# Editing a nanobody against an Aeromonas SPOR domain-containing protein

Target, a SPOR domain-containing protein from Aeromonas: DREQVIDQKAERERMEREIRAELERERAEAARAKAATQTAQTAAVDGGRYMMQCAALRSQDSAESLKARIAFTAGLSSSLQVVNGAGGAVYKVMVGPFNGKAAADAANRKLQGSGISGCIPKKG

Starting nanobody: QVQLQESGGGLVQAGESLRLSCAASGGTSSIKVMGWFRQAPGKEREFVASIRLVTGRKYAMDFVKGRFTISRDNSKNTLYLQMNSLKPEDTAVYYCAALATVRYGGGPILEIYWGQGTQVTVSS

The two are predicted to dock like this:
Amino acid sequence: DREQVIDQKAERERMEREIRAELERERAEAARAKAATQTAQTAAVDGGRYMMQCAALRSQDSAESLKARIAFTAGLSSSLQVVNGAGGAVYKVMVGPFNGKAAADAANRKLQGSGISGCIPKKG
Amino acid sequence: QVQLQESGGGLVQAGESLRLSCAASGGTSSIKVMGWFRQAPGKEREFVASIRLVTGRKYAMDFVKGRFTISRDNSKNTLYLQMNSLKPEDTAVYYCAALATVRYGGGPILEIYWGQGTQVTVSS
């Protein structure tokens, strides 16, 4: 009845706000990426190749889920590096390569803004 | 909870086309991104393409660019992957995936949901 009618109008207004918020977020992400590129171009001394290790997991299923989150939330593709040891396989979730530390740091901030913390940039 | 069911896989000859479908149910208004991953025998699951539901923005990997098209129907409950000019290297299990907002204790978090997969086999 009344609450249901208000909920339907509120849902339409919420959807409009969500579209605006998503567009603003995409614009902010693009601006941050542009600034990071300009910083990387000026940081010639530290322009080596970088990778990021975002996790080291014993479960392949958990690693695949993290890969999906990285792709969906940050627009970054990732890969698994499998390391076999005495205790079994470890699945390292790797993102990269990045040209320079500044590019890796910018991607790390994008991941952290998407709720993915614990990524560690590594030269190589 | 979000539930995903793929269909449309099968055996086809190289050069032919297939259209995969993914029906979403259970809390579908909470889904922010949907996409496709694939896993060939002996390989890691890899991202193929995604679409952001609010903005309609699409992302696709270079290896499928121009051959695969991700889309949704007007109801926005079904995700499609149109696969043209199929090659034997496209042989894989194709998984639908969704990133959705889930509430725990009043605070929203993002969760990944997976379908069970549909087999695509491309013979030469």

The site considered here spans two stretches of the target. One is helical, running from R12 to E26, with hydrophobic M15, I19 and L23 set among charged residues. The other includes a helix from E64 to T73, followed by loop residues G75 and S77 and strand residues S79 and L80.

Residues are numbered sequentially along each chain, without an antibody numbering scheme. All structures and binding effects are model predictions, and experiments might show something different. Each mutant was built on the current lead, the best design up to that point. The first lead was the starting nanobody, which could not be placed reliably on the target.

## I112->L

Relative to the current lead, I112->L in the binder's CDR3 made the predicted interaction weaker. Leucine kept the size and hydrophobicity of isoleucine but moved its branch point. Neither design had a dependable pose, so contacts could not explain the loss.

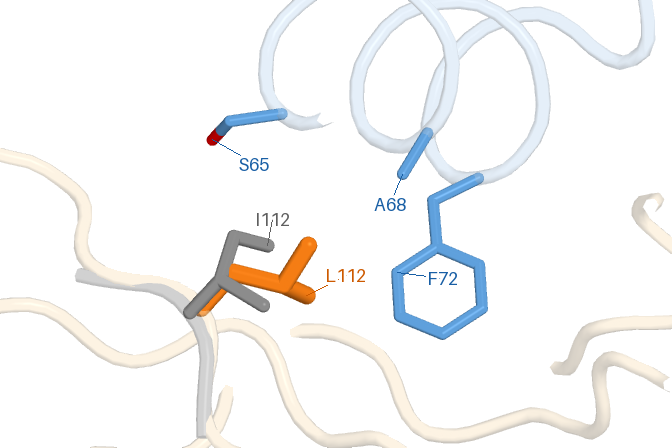
I112->L with target S65, A68 and F72, showing the old side chain in gray, the new one in orange and target residues in blue. Each close-up shows one of several predicted models, with close polar atoms joined by dashes; only those that persist from model to model count as bonds in the text.

## I112->F

The model estimated that I112->F diminished binding. An aromatic ring at the same CDR3 position left the binder's placement uncertain, and isoleucine stayed.

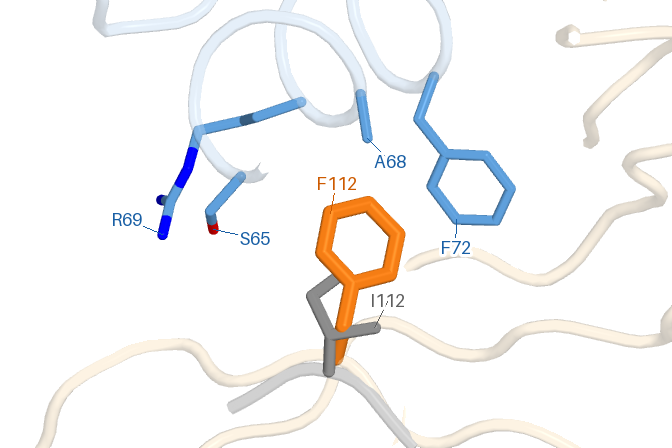
I112->F with target S65, A68, R69 and F72.

## S50->D + R57->D + A97->G + L99->Y

With S50->D + R57->D + A97->G + L99->Y, predicted affinity fell below that of the current lead. CDR2 became more acidic, while CDR3 lost a methyl group and gained a ring. No reliable complex emerged to show which change mattered.

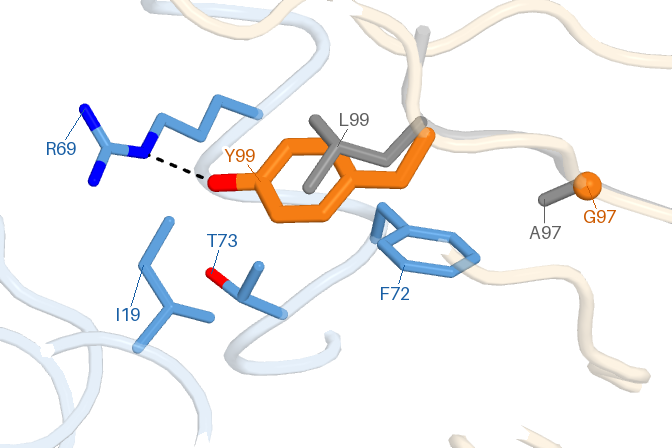
L99->Y and A97->G with target I19, R69, F72 and T73.

## K32->N

Compared with the current lead, K32->N weakened the modelled interaction. A shorter, neutral amide replaced a positive charge in CDR1, and the binding geometry remained unresolved.

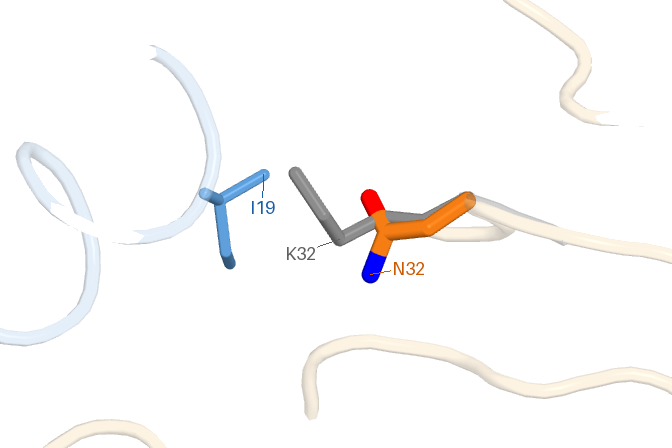
K32->N with target I19.

## T55->R

T55->R was estimated to reduce binding. It put a long, positive side chain in place of a small polar one in CDR2, but no target partner could be assigned with confidence.

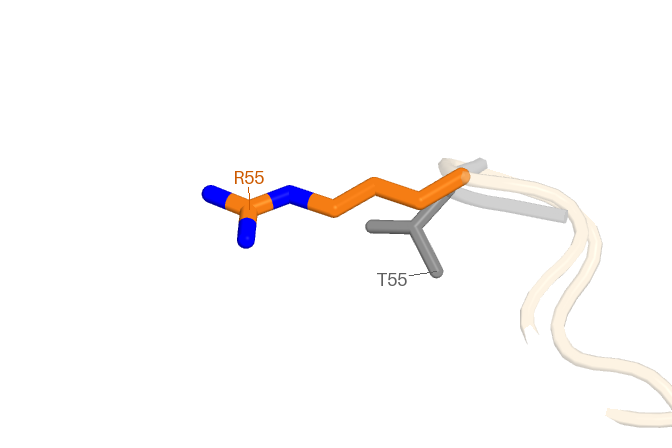
T55->R, with no target residue near enough to draw.

## G35->R + S50->R + L110->V

For G35->R + S50->R + L110->V, computed affinity decreased relative to the current lead. The mutant added an arginine each to CDR1 and CDR2 and shortened a hydrophobic CDR3 residue, without settling on a site.

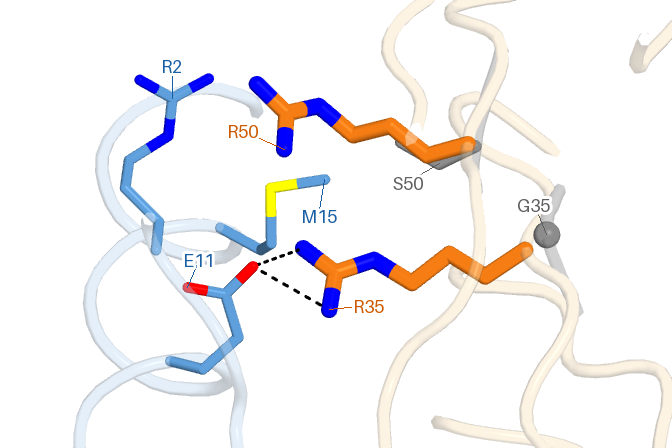
G35->R and S50->R with target R2, E11 and M15.

## L99->F

Against the current lead, L99->F made the predicted interaction weaker. Enlarging this hydrophobic CDR3 side chain gave no trustworthy pose from which to read a cause.

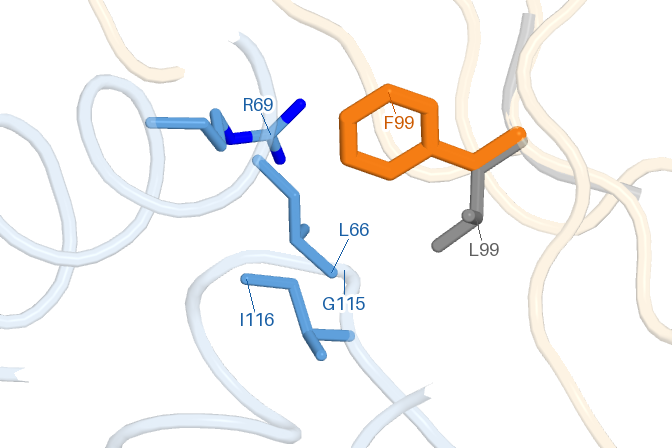
L99->F with target L66, R69, G115 and I116.

## K32->E + V33->L + T55->V

The model indicated that K32->E + V33->L + T55->V diminished binding. The edits reversed a charge and added bulk in CDR1, and removed a hydroxyl from CDR2. Placement was again doubtful.

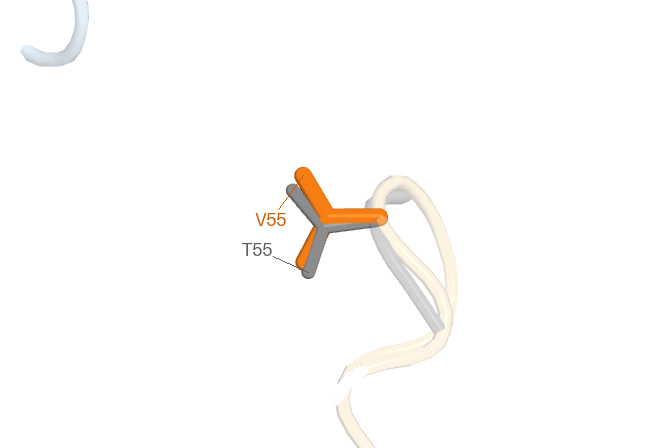
T55->V, with no target residue close enough to show.

## G107->E

With G107->E on the binder, predicted affinity dropped. Glutamate added a negative charge and may have restricted the CDR3 backbone, but there were no reliable contacts to interpret.

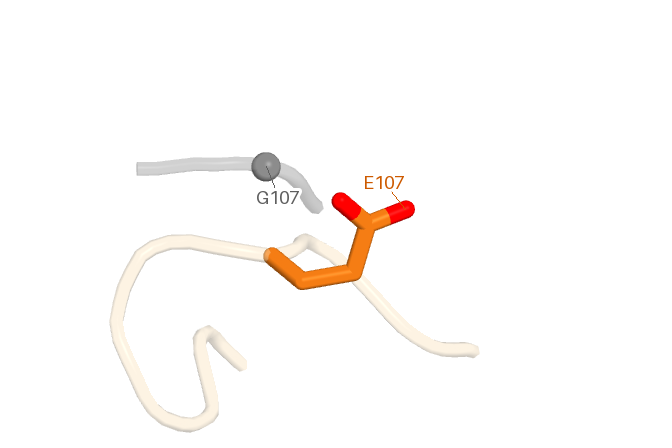
G107->E, with no target residue within drawing range.

## V33->M + R52->H + T55->R + A97->Y

Relative to the current lead, V33->M + R52->H + T55->R + A97->Y weakened the computed interaction. It enlarged side chains in CDR1 and CDR3 and effectively moved an arginine along CDR2. The pose stayed uncertain.

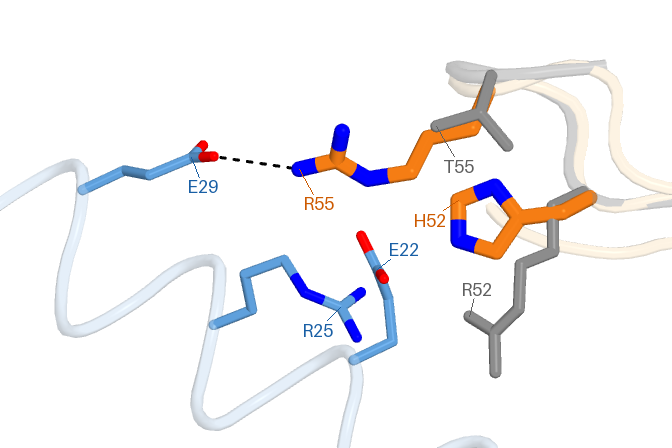
R52->H and T55->R with target E22, R25 and E29.

## V33->F

V33->F was estimated to lower binding. A bulky ring replaced a compact valine in CDR1 without producing an interpretable complex, and the starting sequence remained the lead.

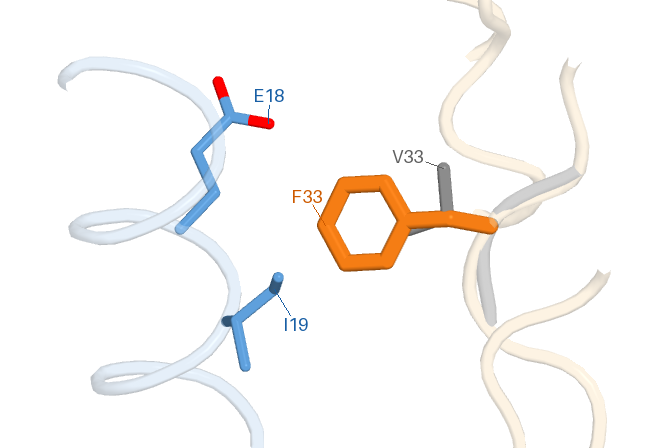
V33->F with target E18 and I19.

## V33->A + R52->K + L99->G

With V33->A + R52->K + L99->G, predicted affinity rose greatly, and this mutant became the current lead. For the first time, the binder had a well-defined position. In CDR1, A33 rested against target F72, while G99 in CDR3 only grazed that ring. In CDR2, K52 formed a salt bridge with target E26 and lay against T73, linking the two stretches of the site.

Trimming binder positions 33 and 99 plausibly made room for the target's phenylalanine, and lysine suited the nearby glutamate. Because the three edits arrived together, none could be credited alone.

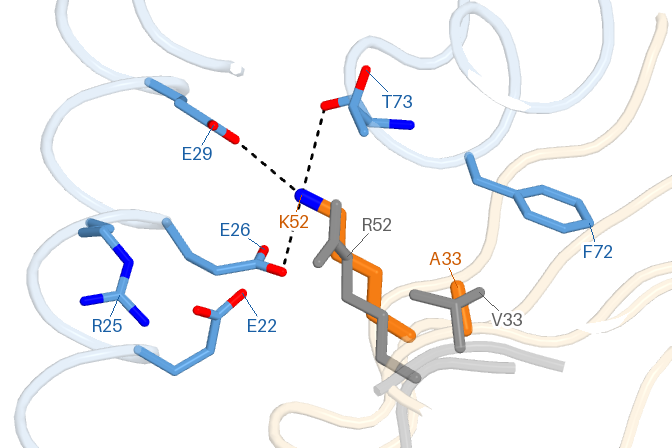
R52->K and V33->A with target E22, R25, E26, E29, F72 and T73.

## Y59->K

Compared with the current lead, Y59->K made the predicted interaction stronger, and the edit was kept. The CDR2 tyrosine had lain across target A74 and G75, whereas lysine rested against G75 alone. Elsewhere, binder R45 gained contact with target E64, including a backbone hydrogen bond, and binder L110 met target R69. The slimmer, more flexible side chain may have let the nanobody settle better along this helix.

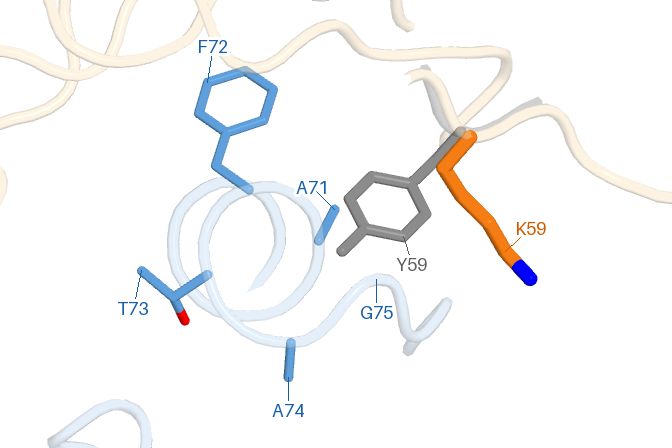
Y59->K with target A71, F72, T73, A74 and G75.

## K52->Y

The model estimated that K52->Y diminished binding. Tyrosine at this CDR2 position leaned on target E22 but gave up lysine's salt bridge with target E26. A neutral ring was probably a poor substitute for a positive charge beside these two glutamates. Lysine was retained.

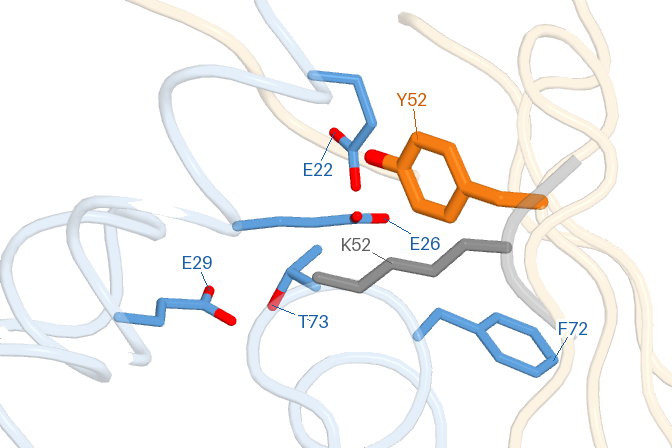
K52->Y with target E22, E26, E29, F72 and T73.

## S50->A + K52->R + K59->L + G99->A

For S50->A + K52->R + K59->L + G99->A, computed affinity fell far below that of the current lead. In the lead, binder S50 contacted target F72, K52 paired with target E26, K59 met target G75, and G99 brushed F72. The mutant could no longer be placed reliably and was discarded.

Arginine preserved the charge at position 52, but its broader tip may have fitted poorly, or the new methyl at position 99 may have crowded F72. The effects of the four edits could not be separated.

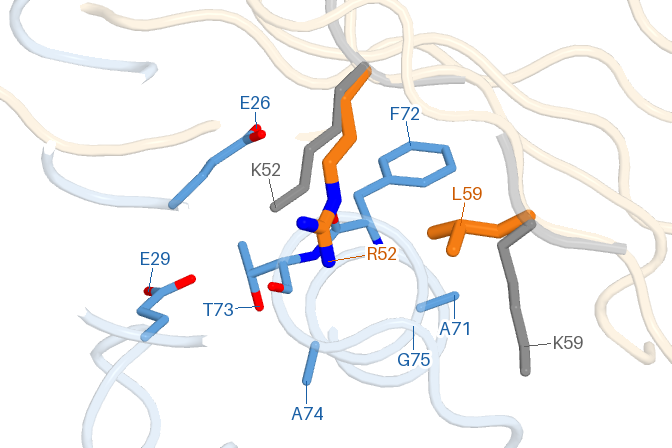
K52->R and K59->L, overlaid on the earlier design's pose, with target E26, F72, T73 and G75 among the residues drawn.

## K32->H + S50->M + T55->S + A97->P

Relative to the current lead, K32->H + S50->M + T55->S + A97->P strengthened the modelled interaction, and all four edits were carried forward. In CDR1, K32 had formed a salt bridge with target E18, whereas H32 sat against target I19. Binder R103 took over the pairing with E18, although it also came near the like-charged target R14. In CDR2, T55 had contacted target E22 and L23, while the smaller serine only skimmed L23.

M50 in CDR2 and P97 in CDR3 both met target F72, as their predecessors had, while binder F37 lost touch with it. Their larger nonpolar surfaces may have suited the ring better, but no mutant isolated either contribution.

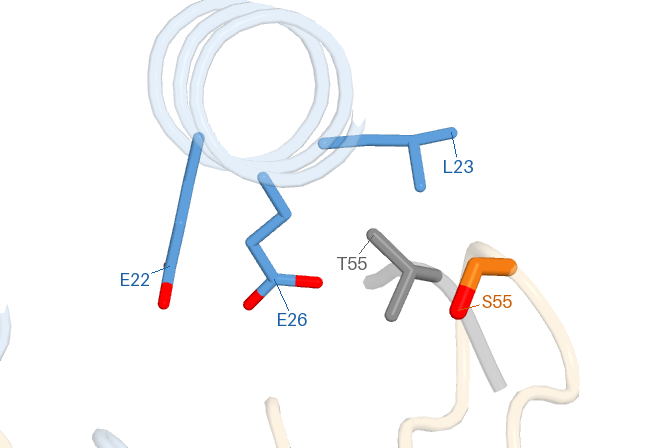
T55->S with target E22, L23 and E26.

## M34->A + P97->F + G99->Y + L110->S

M34->A + P97->F + G99->Y + L110->S was estimated to reduce binding sharply, and the current lead stood. Before the edits, binder P97 pressed on target F72, with M34 in CDR1 and G99 just reaching it, and binder L110 covered target R69 and T73. Afterwards, no dependable pose remained. Two new aromatic rings in CDR3 could have filled the space F72 needed, while alanine and serine removed hydrophobic surface. Any of these changes might have contributed.

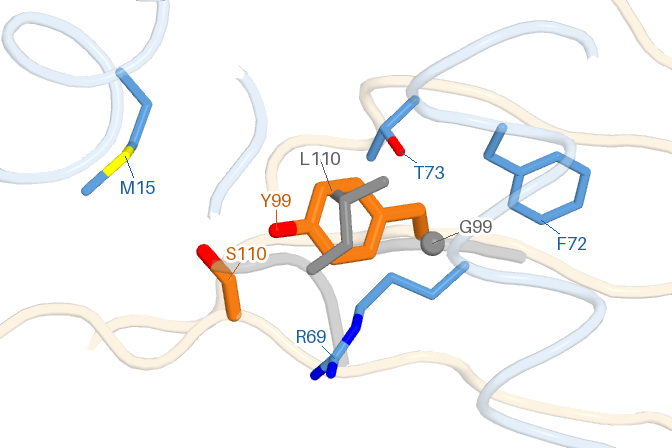
L110->S and G99->Y, overlaid on the earlier design's pose, with target M15, R69, F72 and T73.

## I112->H

With I112->H on the binder, predicted affinity dropped far below that of the current lead, and the edit was not kept. Isoleucine in CDR3 had fitted against target S65, A68, R69 and F72. Histidine retained the last three contacts but lost S65. Farther away, binder H32 left target I19, and binder R103 parted from both target E18 and R14.

The flat, more polar ring may have shifted the binder on the helix. Leucine and phenylalanine had also lowered predicted binding, albeit without reliable poses, which suggested that isoleucine's shape mattered as well as its hydrophobicity.

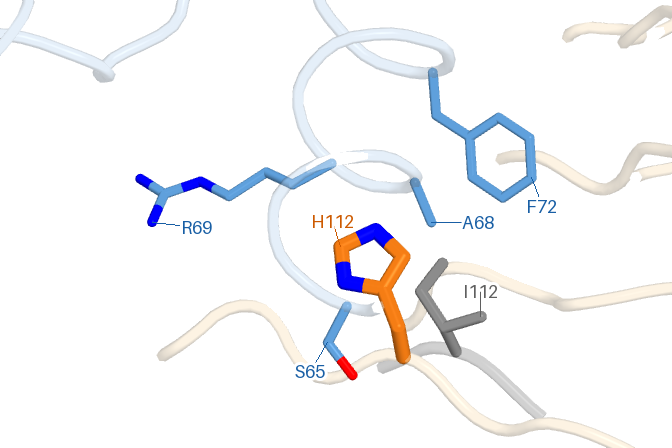
I112->H with target S65, A68, R69 and F72.

## The final design

The best design carried K32->H + V33->A + S50->M + R52->K + T55->S + Y59->K + A97->P + L99->G. It was predicted to bind far better than the starting nanobody, through a confidently modelled interface.

Final nanobody: QVQLQESGGGLVQAGESLRLSCAASGGTSSIHAMGWFRQAPGKEREFVAMIKLVSGRKKAMDFVKGRFTISRDNSKNTLYLQMNSLKPEDTAVYYCPAGATVRYGGGPILEIYWGQGTQVTVSS

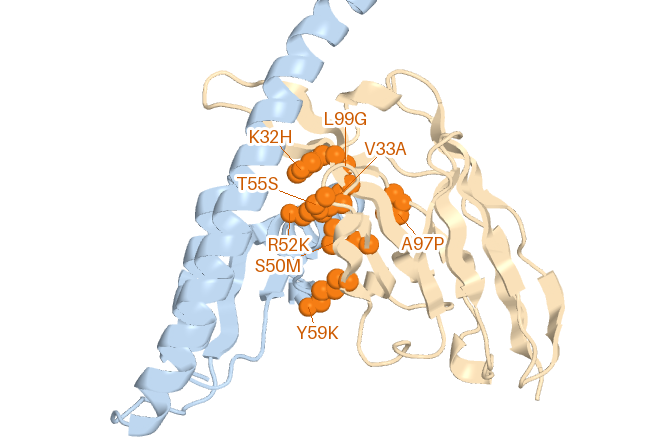
The final complex, with the target in pale blue, the binder in pale orange and the side chains that differ from the start as orange spheres.

## What this target wants from a binder

The predictions favored a nonpolar pocket for target F72, lined by binder A33, M50, P97 and I112, with glycine at position 99 apparently leaving room. Binder L110 and framework residues F37, F47 and W114 extended the hydrophobic contact along the same helix. On the other helix, binder H32 and V54 met target I19, and binder T101 and R103 met target M15.

Around this core, the favored design paired binder K52, R103 and E44 with the opposite charges of target E26, E18 and K67, respectively. Binder K59 formed a hydrogen bond to the backbone of target G75.

The predictions argued most directly against replacing binder I112 or trading K52 for a neutral ring. They also disfavored bulky side chains at positions 33 and 99 and aromatic ones at 97, although that evidence came from combined edits or uncertain poses.